The starting design is an antibody Fv aimed at a bacterial MazF toxin (transcriptional modulator of MazE), and the prediction finds no settled way for it to sit on that target. All structures and outcomes here are computed, and none has been verified by experiment.

Target: MRNAGDVVLFRFPQADLAEGKLRPALLLGKLPGEFDDWLTCMVSSQTRHYLPDFDEIVQEGDPDFARSGLKLESVIRVGRLAVIEGDHLLGEVGRITDERLKRIKRHLADWVLE

Starting design: VH: QVQLQESGPGLVKPSETLSLTCTVSGFPVNDQQNHWVRQAPGKGLEWLGVIGPRGTTTYNTPFTSRLTISVDTSKNQFSLKLSSVTAADTAVYYCARLDDFALEHWGQGTLVTVSS VL: EIVLTQSPDFQSVTPKEKVTITCRASQSVSIFLHWYQQKPDQSPKLLIKHINTLMSGIPSRFSGSGSGTDFTLTINSLEAEDAATYYCQQSLGDPYTFGQGTKLEIK

Computed backbone of the complex, before any changes:
């Protein structure tokens, strides 16, 4: 069962991107309606892309680092949104803390309402 | 292309420290997790530990008191020290590197014999 | 610690026959189950990552399947060069763990 706050993996279908690598994403919520569609934001180990006061970094010492299933310090890119069908989600690796999820949702909501 | 090569002494005396180095070619040593795995003669593979890009280590439980993994970015190397060795530590030691959530890249391995 | 248990430990097989090796995890490993081939005096070689993704250069007679806790490596038509020891391995959690290995020999 998938929930908001879960860290999941998916694979881009493009041949150039598909040296076949899995990419993490954070589930923000299931879309309204009958379809199994999930709003996600991308997770990247490229920490230079971190936007202060908007993005979150999951660091090797954080209480949710091991639980998240991430293998590297990673930025949760709050503005890098995608809707992914549940059938395209290849695996669940863990989850972030509820406190971090609430911060992410707050930052996203504030940005959208500007 | 990533290449890994183990180096170090093949013979270590009991109670001394086993010390090995893995040289990484093709990519910066500190952009992925790097792992040590060993295999005693005729036995299976045993994961020893990992060092991450920021130097955080995790060791397999039996080795937490004896194992140190470190990285030297100036030489593009990571290293293993195992203290107080016994004959039970005789094994082929492999370095391996995580890519795409799997240990894709392995060194050739180096046999270390612990003998008087 | 996630324990991986392979079956069988040893199998003697006639060339051209189908070989099945199983791996059972003590808890779910999601998709982070990988298969390695190791020949004598060689390092392990990654054959299949993420249950069923065949690595470049690996013959199509190798395949992987399964989910969660139960996984299978299949060699559809065994060749003589496939005599080796095979290991499953999980990378979901620390410590990473390997199965005990399955040795295949040619009859």
């Amino acid at each position: 069962m998938r929930n908001a706050g879960d860290v999941v993996l998916f694979r881009f279908p493009q041949a150039d991107l598909a040296e076949g690598k899995l990419r993490p994403a954070l589930l923000l919520g299931k879309l309204p309606g009958e379809f199994d569609d999930w709003l996600t934001c991308m997770v990247s180990s490229q920490t230079r892309h971190y936007l202060p006061d908007f993005d979150e970094i999951v660091q090797e010492g954080d209480p949710d680092f091991a639980r998240s299933g991430l293998k590297l310090e990673s930025v949760i890119r709050v503005g890098r949104l995608a809707v992914i069908e549940g059938d395209h989600l290849l695996g669940e690796v863990g989850r972030i803390t509820d406190e971090r999820l609430k911060r992410i949702k707050r930052h996203l909501a504030d940005w959208v309402l500007e | 292309q990533v290449q890994l090569q183990e180096s170090g002494p093949g013979l270590v005396k009991p109670s001394e420290t086993l010390s090995l180095t893995c040289t990484v070619s093709g990519f910066p040593v500190n952009d992925q997790q790097n792992h040590w795995v060993r295999q005693a003669p005729g036995k299976g593979l045993e994961w020893l530990g990992v060092i991450g890009p920021r130097g955080t280590t995790t060791y397999n439980t039996p080795f937490t008191s004896r194992l140190t993994i470190s990285v030297d970015t100036s030489k593009n190397q990571f290293s293993l020290k195992l203290s107080s060795v016994t004959a039970a530590d005789t094994a082929v030691y492999y370095c391996a590197r995580l890519d795409d959530f799997a240990l894709e890249h392995w060194g050739q391995g180096t046999l270390v014999t612990v003998s008087s | 610690e996630i324990v991986l248990t392979q079956s069988p430990d040893f199998q003697s097989v006639t060339p051209k026959e189908k070989v099945t090796i199983t791996c059972r995890a003590s808890q779910s490993v999601s998709i982070f189950l990988h298969w390695y081939q190791q020949k004598p005096d060689q390092s392990p070689k990654l054959l299949i990552k993420h249950i069923n993704t065949l690595m470049s250069g690996i013959p199509s007679r190798f395949s992987g399947s399964g989910s969660g806790t139960d996984f299978t490596l299949t060699i559809n038509s065994l060749e003589a060069e496939d005599a080796a020891t095979y290991y499953c391995q999980q990378s979901l959690g620390d410590p990473y763990t390997f199965g005990q290995g399955t040795k295949l020999e040619i009859k």

Residues are numbered sequentially along each chain, not by an antibody scheme. Binder residues are marked heavy or light, and each variant is compared with the baseline, the best design so far.

## Heavy Phe101→Trp

Heavy Phe101 lies in CDR-H3, with no reliable contacts to describe. Does heavy Phe101→Trp improve, impair or maintain binding?

Prediction: Likely improves. A defined pose appears, with the tryptophan against target Leu9, Pro24, Gly69, Leu70 and Lys71. Its larger ring probably anchors the loop on this mostly nonpolar patch. The edit is kept.

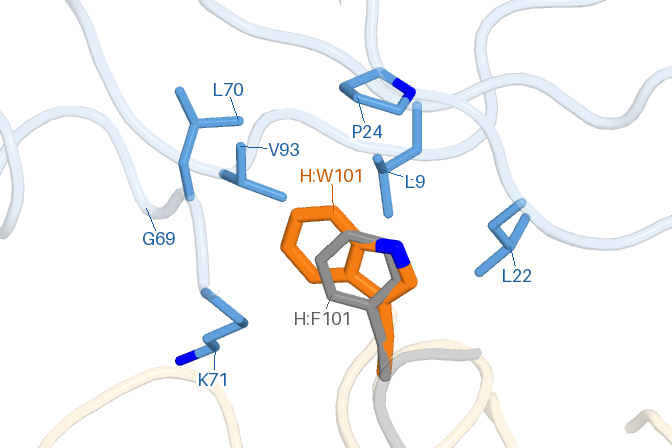
Heavy Phe101→Trp, with the old side chain gray, the new one orange, and target residues including Leu9, Pro24 and Lys71 blue. Dashes in these pictures mark polar contacts in a single prediction; only those that persist from model to model count as bonds in the text.

## Heavy Trp101→Val and light Phe32→Tyr

Heavy Trp101 covers that patch, while light Phe32 in CDR-L1 rests on target Leu9 and Val93. What is the net effect of heavy Trp101→Val with light Phe32→Tyr?

Prediction: A large net loss in binding. The pose becomes uncertain. Losing the big ring is a plausible cause, though this pair cannot separate the edits.

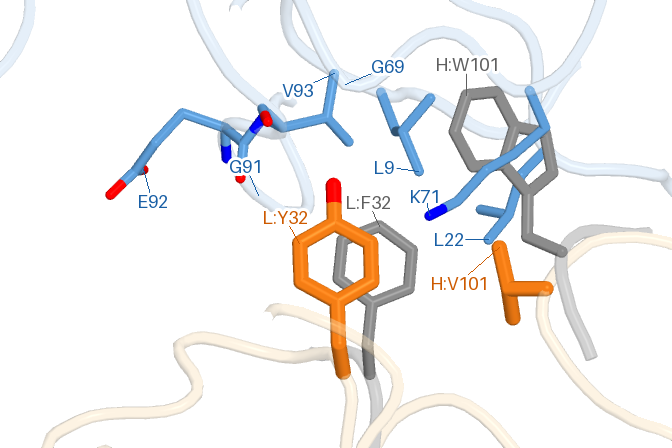
Heavy Trp101→Val and light Phe32→Tyr, laid onto the baseline pose near target Leu9, Lys71 and Val93.

## Heavy Asp99→Trp

Heavy Asp99 in CDR-H3 forms a salt bridge with target Lys21. Is binding worse or better with heavy Asp99→Trp?

Prediction: Worse. No dependable pose emerges, probably because a bulky neutral ring cannot replace the charge pair.

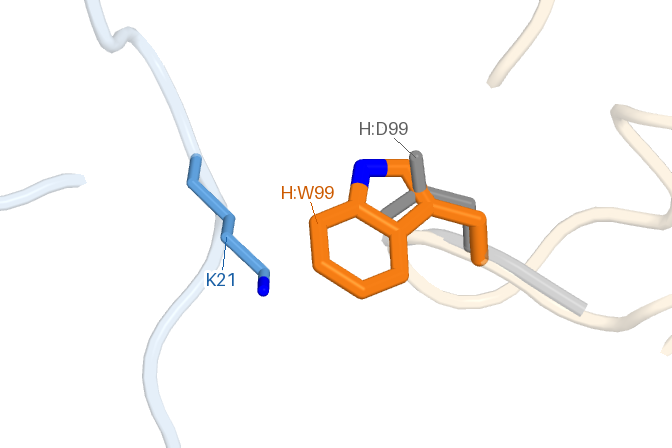
Heavy Asp99→Trp beside target Lys21.

## Heavy Gln32→Arg

Heavy Gln32 in CDR-H1 leans on target Leu72. Does heavy Gln32→Arg improve, impair or maintain binding?

Prediction: Likely impairs. The binder loses its clear placement. A longer, charged side chain may be a poor neighbor for the leucine.

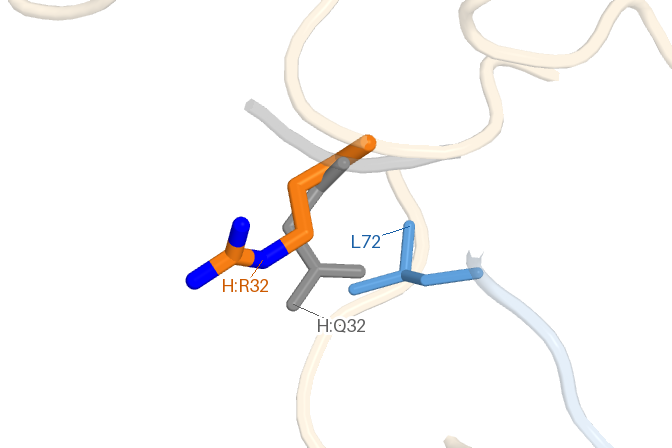
Heavy Gln32→Arg beside target Leu72.

## Heavy Arg54→Ser

Heavy Arg54 in CDR-H2 lies against target Glu60, makes a backbone hydrogen bond to it, and forms a salt bridge with target Glu73. What is the net effect of heavy Arg54→Ser?

Prediction: Essentially no net effect. Serine hydrogen-bonds to target Glu60, which may offset the lost salt bridge. The baseline keeps arginine.

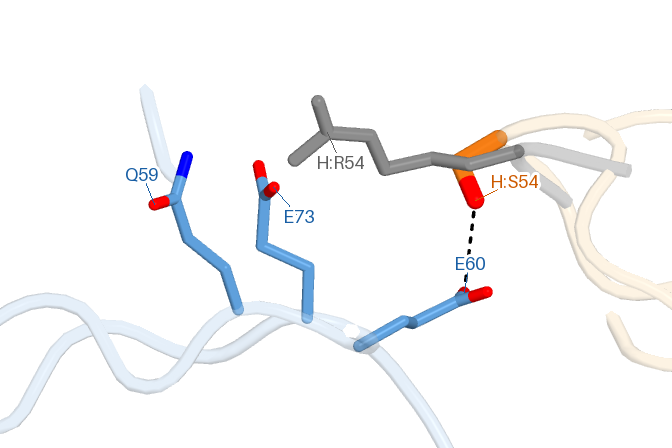
Heavy Arg54→Ser with target Gln59, Glu60 and Glu73.

## Heavy Pro53→Leu

Heavy Pro53 in CDR-H2 sits against target Leu72. Is binding worse or better with heavy Pro53→Leu?

Prediction: Worse. The pose is no longer well defined. Both residues are nonpolar, so proline's compact shape or its restraint on the loop probably matters.

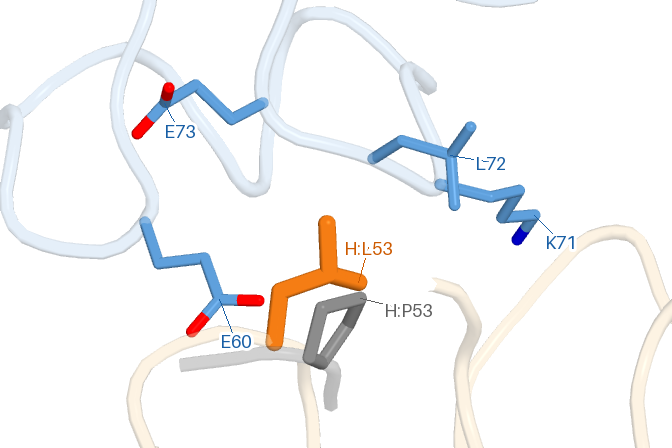
Heavy Pro53→Leu near target Glu60, Lys71, Leu72 and Glu73.

## Heavy Arg54→Tyr and Asp100→Thr

Heavy Arg54 engages target Glu60 and Glu73. Heavy Asp100 in CDR-H3 contacts target Lys21 and hydrogen-bonds to the backbone of target Leu22. Does heavy Arg54→Tyr with Asp100→Thr improve, impair or maintain binding?

Prediction: Likely impairs, severely. No reliable pose remains. Each edit removes a charge near an opposite one on the target, but either or both could be responsible.

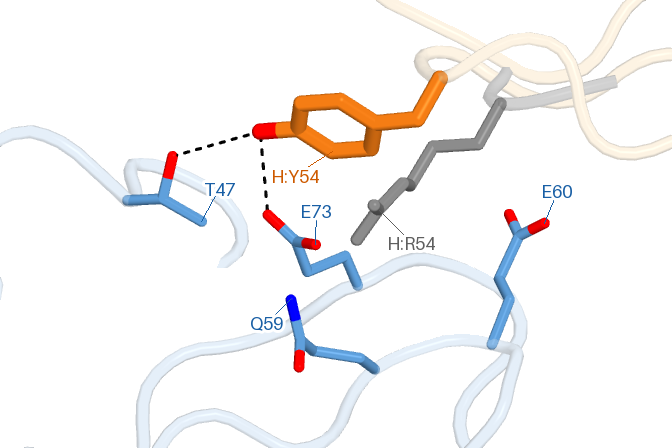
Heavy Arg54→Tyr, one edit of the pair, near target Thr47, Gln59, Glu60 and Glu73.

## Heavy Trp101→Val

Heavy Trp101 spans target Leu9, Pro24 and Gly69 through Lys71. What is the net effect of heavy Trp101→Val alone?

Prediction: A large net loss in binding. The placement becomes unclear, presumably because valine is too small to cover the patch. This edit suffices to explain the earlier loss alongside light Phe32→Tyr, whose own effect remains unknown.

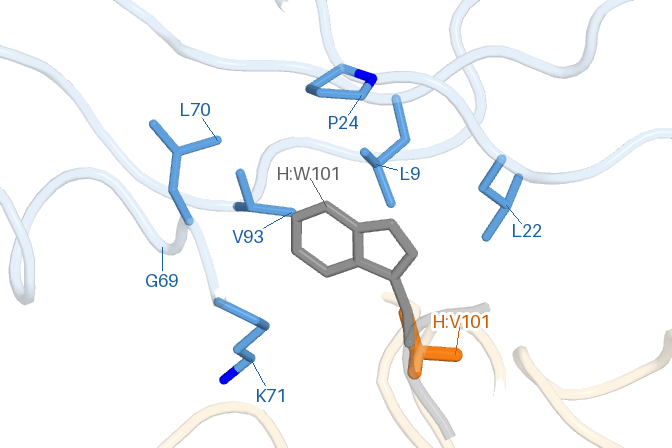
Heavy Trp101→Val, laid onto the baseline pose near target Leu9, Pro24 and Lys71.

## Heavy Arg54→Tyr

Heavy Arg54 reaches both target Glu60 and Glu73. Is binding worse or better with heavy Arg54→Tyr alone?

Prediction: Much worse. The pose is unresolved even with heavy Asp100 intact. Since serine is tolerated, the trouble is more likely tyrosine's rigid bulk than the missing charge.

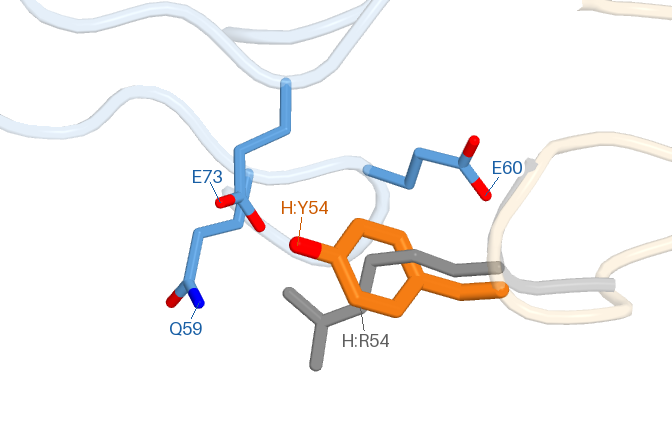
Heavy Arg54→Tyr with target Gln59, Glu60 and Glu73.

## Light Phe32→Leu

Light Phe32 presses on target Leu9 and Val93, both in strands. Does light Phe32→Leu improve, impair or maintain binding?

Prediction: Likely improves, by a wide margin. The leucine only grazes target Leu9, Leu22 and Val93, but new contacts form around it. Light His50 hydrogen-bonds to target Arg11, light Tyr96 hydrogen-bonds to target Lys71, and light Leu92 meets target Val93, while heavy Trp101 leaves target Leu70. The smaller side chain may let the light chain settle more snugly. This variant becomes the baseline.

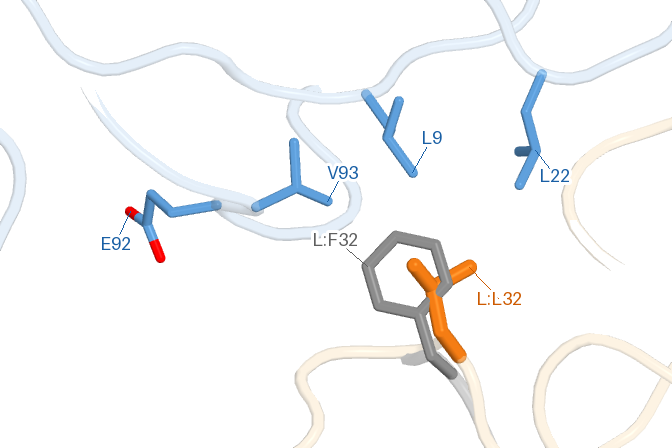
Light Phe32→Leu with target Leu9, Leu22, Glu92 and Val93.

## Heavy Gly52→Leu and Arg54→Lys

In CDR-H2, heavy Gly52 hardly reaches target Glu60, while heavy Arg54 holds target Glu60 and Glu73. What is the net effect of heavy Gly52→Leu with Arg54→Lys?

Prediction: A net gain in binding. Leucine nestles against target Glu60 and the helix residue Phe65. Lysine preserves arginine's contacts and adds packing against target Glu73, though heavy Trp101 loses target Gly69. The loop probably fits more closely, but neither edit can take sole credit. Both are carried forward.

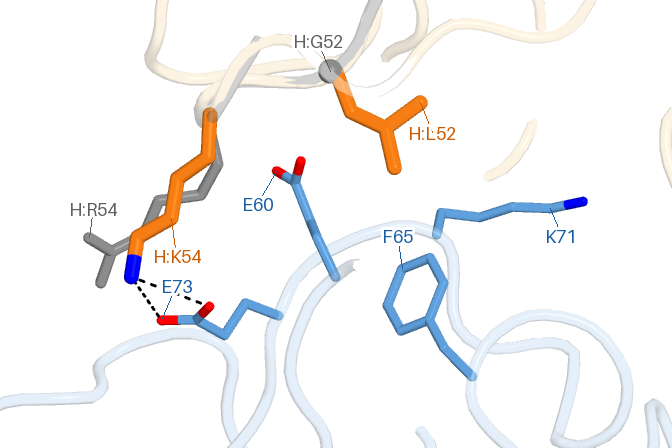
Heavy Gly52→Leu and Arg54→Lys with target Glu60, Phe65, Lys71 and Glu73.

## Heavy Asp31→Glu

Heavy Asp31 in CDR-H1 just brushes target Leu72. Is binding worse or better with heavy Asp31→Glu?

Prediction: Neither; about unchanged. Glutamate's contact is equally faint, although heavy Gln32 now rests on target Leu72. The position seems peripheral, and the baseline stands.

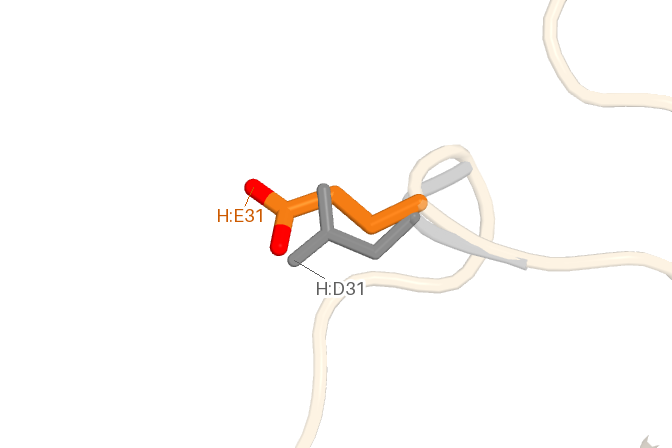
Heavy Asp31→Glu, with no target residue close enough to draw.

## Heavy Leu52→Lys

Heavy Leu52 lies against target Glu60 and Phe65. Does heavy Leu52→Lys improve, impair or maintain binding?

Prediction: Likely maintains. Lysine only skims those residues, while heavy Gln32 gains contact with target Leu72. Leucine stays, but its packing appears dispensable.

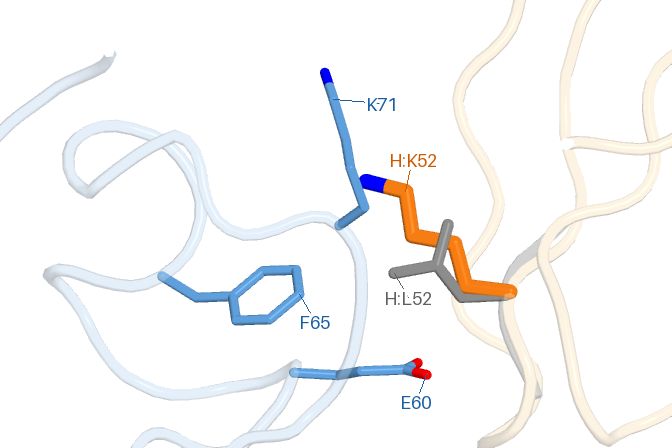
Heavy Leu52→Lys near target Glu60, Phe65 and Lys71.

## Heavy Gln32→Asn

In the current baseline, heavy Gln32 makes only glancing contact with target Leu72. What is the net effect of heavy Gln32→Asn?

Prediction: No appreciable net effect. Asparagine sits against target Leu72, and heavy Trp101 regains target Gly69. Either neutral amide seems to fit where arginine does not. Glutamine stays.

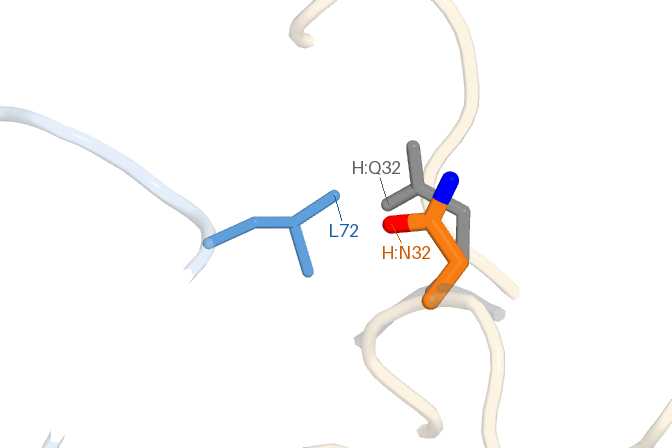
Heavy Gln32→Asn beside target Leu72.

## Heavy Thr56→Ser and light Ser91→Asn

Heavy Thr56 in CDR-H2 touches target Glu60 and hydrogen-bonds to it through backbone and side chain. Light Ser91 in CDR-L3 makes a backbone hydrogen bond to target Lys71. Is binding worse or better with heavy Thr56→Ser and light Ser91→Asn?

Prediction: Neither; roughly unchanged. Both positions keep their contacts, probably because the heavy-chain hydroxyl and both backbones remain. Light Leu92 and Tyr96 lose hydrogen bonds to target Lys71, light Leu32 leaves target Leu9, and heavy Gln32 gains target Leu72. The contacts do not explain why those losses cost so little. Neither edit is kept.

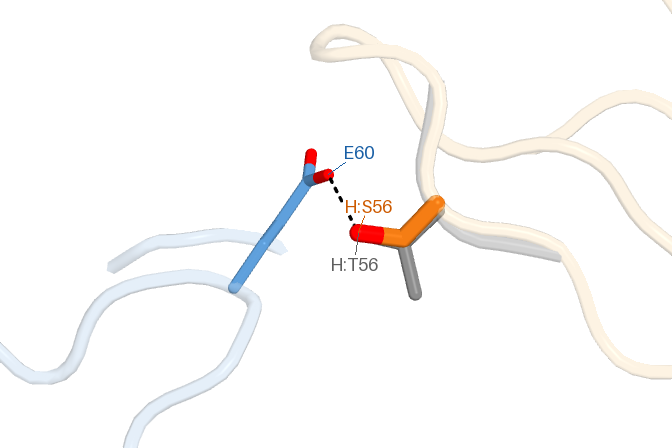
Heavy Thr56→Ser, one edit of the pair, beside target Glu60.

## Light Ser91→Gln

Light Ser91 meets target Lys71 through a backbone hydrogen bond. Does light Ser91→Gln improve, impair or maintain binding?

Prediction: Likely maintains. The bond survives, presumably because it needs no particular side chain. Light Ile31 loses target Leu9, while heavy Gln32 gains target Leu72. Serine stays.

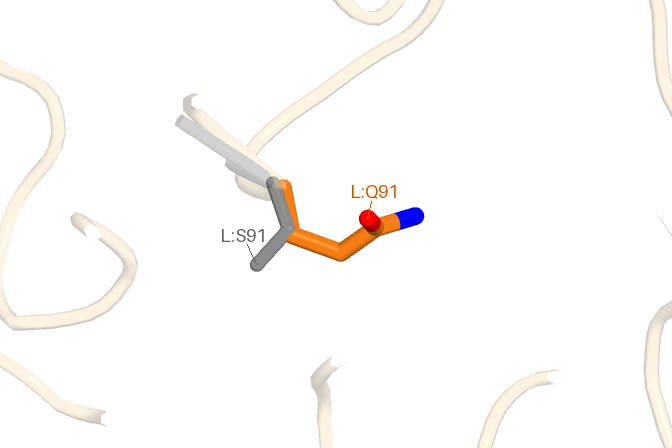
Light Ser91→Gln, with no target residue close enough to draw.

## Heavy Asp100→Trp and Trp101→Ser

Heavy Asp100 engages target Lys21 and the Leu22 backbone, and heavy Trp101 now covers target Leu9, Leu22, Pro24, Lys71 and Val93. What is the net effect of heavy Asp100→Trp with Trp101→Ser?

Prediction: A large net loss in binding. The pose shifts, with the new tryptophan on target Leu9 and Pro24 and the serine scarcely reaching target Lys71. Heavy Asp99 loses its salt bridge, light Ile31 leaves target Leu22, and light Leu32 trades target Leu9 for Val93. A ring one position earlier apparently cannot replace the aspartate and tryptophan pair.

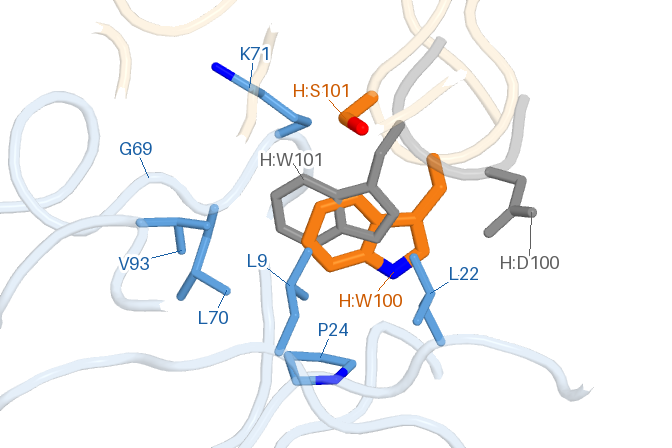
Heavy Asp100→Trp and Trp101→Ser near target Leu9, Leu22, Pro24 and Lys71.

## What this target wants

The best design carries heavy Phe101→Trp, Gly52→Leu and Arg54→Lys, plus light Phe32→Leu. It has a confidently modelled interface and is predicted to bind far better than the start.

Final design: VH: QVQLQESGPGLVKPSETLSLTCTVSGFPVNDQQNHWVRQAPGKGLEWLGVILPKGTTTYNTPFTSRLTISVDTSKNQFSLKLSSVTAADTAVYYCARLDDWALEHWGQGTLVTVSS VL: EIVLTQSPDFQSVTPKEKVTITCRASQSVSILLHWYQQKPDQSPKLLIKHINTLMSGIPSRFSGSGSGTDFTLTINSLEAEDAATYYCQQSLGDPYTFGQGTKLEIK

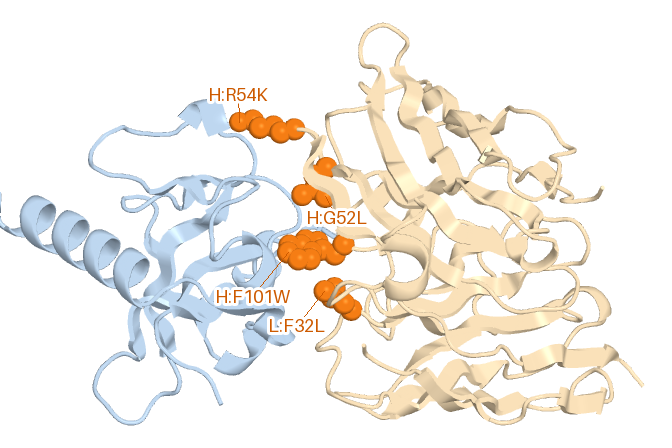
The final complex, with the target pale blue, the binder pale orange, and side chains that differ from the start as orange spheres.

The predictions favor tryptophan at heavy 101, covering the nonpolar patch around target Leu9, Leu22, Pro24 and Val93. Beside it, they favor heavy Asp99 paired with target Lys21. Heavy Asp100 hydrogen-bonds to the nearby target backbone, though it is never edited alone. At light 32, leucine is strongly preferred to phenylalanine, apparently making room for light-chain hydrogen bonds to target Arg11 and Lys71.

In CDR-H2, the predictions favor heavy Pro53 against target Leu72, and heavy Leu52 with Lys54 facing the acidic loops that carry target Glu60 and Glu73. There is latitude here: heavy 52 also accepts lysine, and arginine and serine fare alike at heavy 54. Heavy 32 suits a neutral amide, while heavy 31, heavy 56 and light 91 tolerate the polar swaps tried.

The edits to avoid, by these predictions, are a small residue at heavy 101, tryptophan at heavy 99, tyrosine at heavy 54, leucine at heavy 53 and arginine at heavy 32.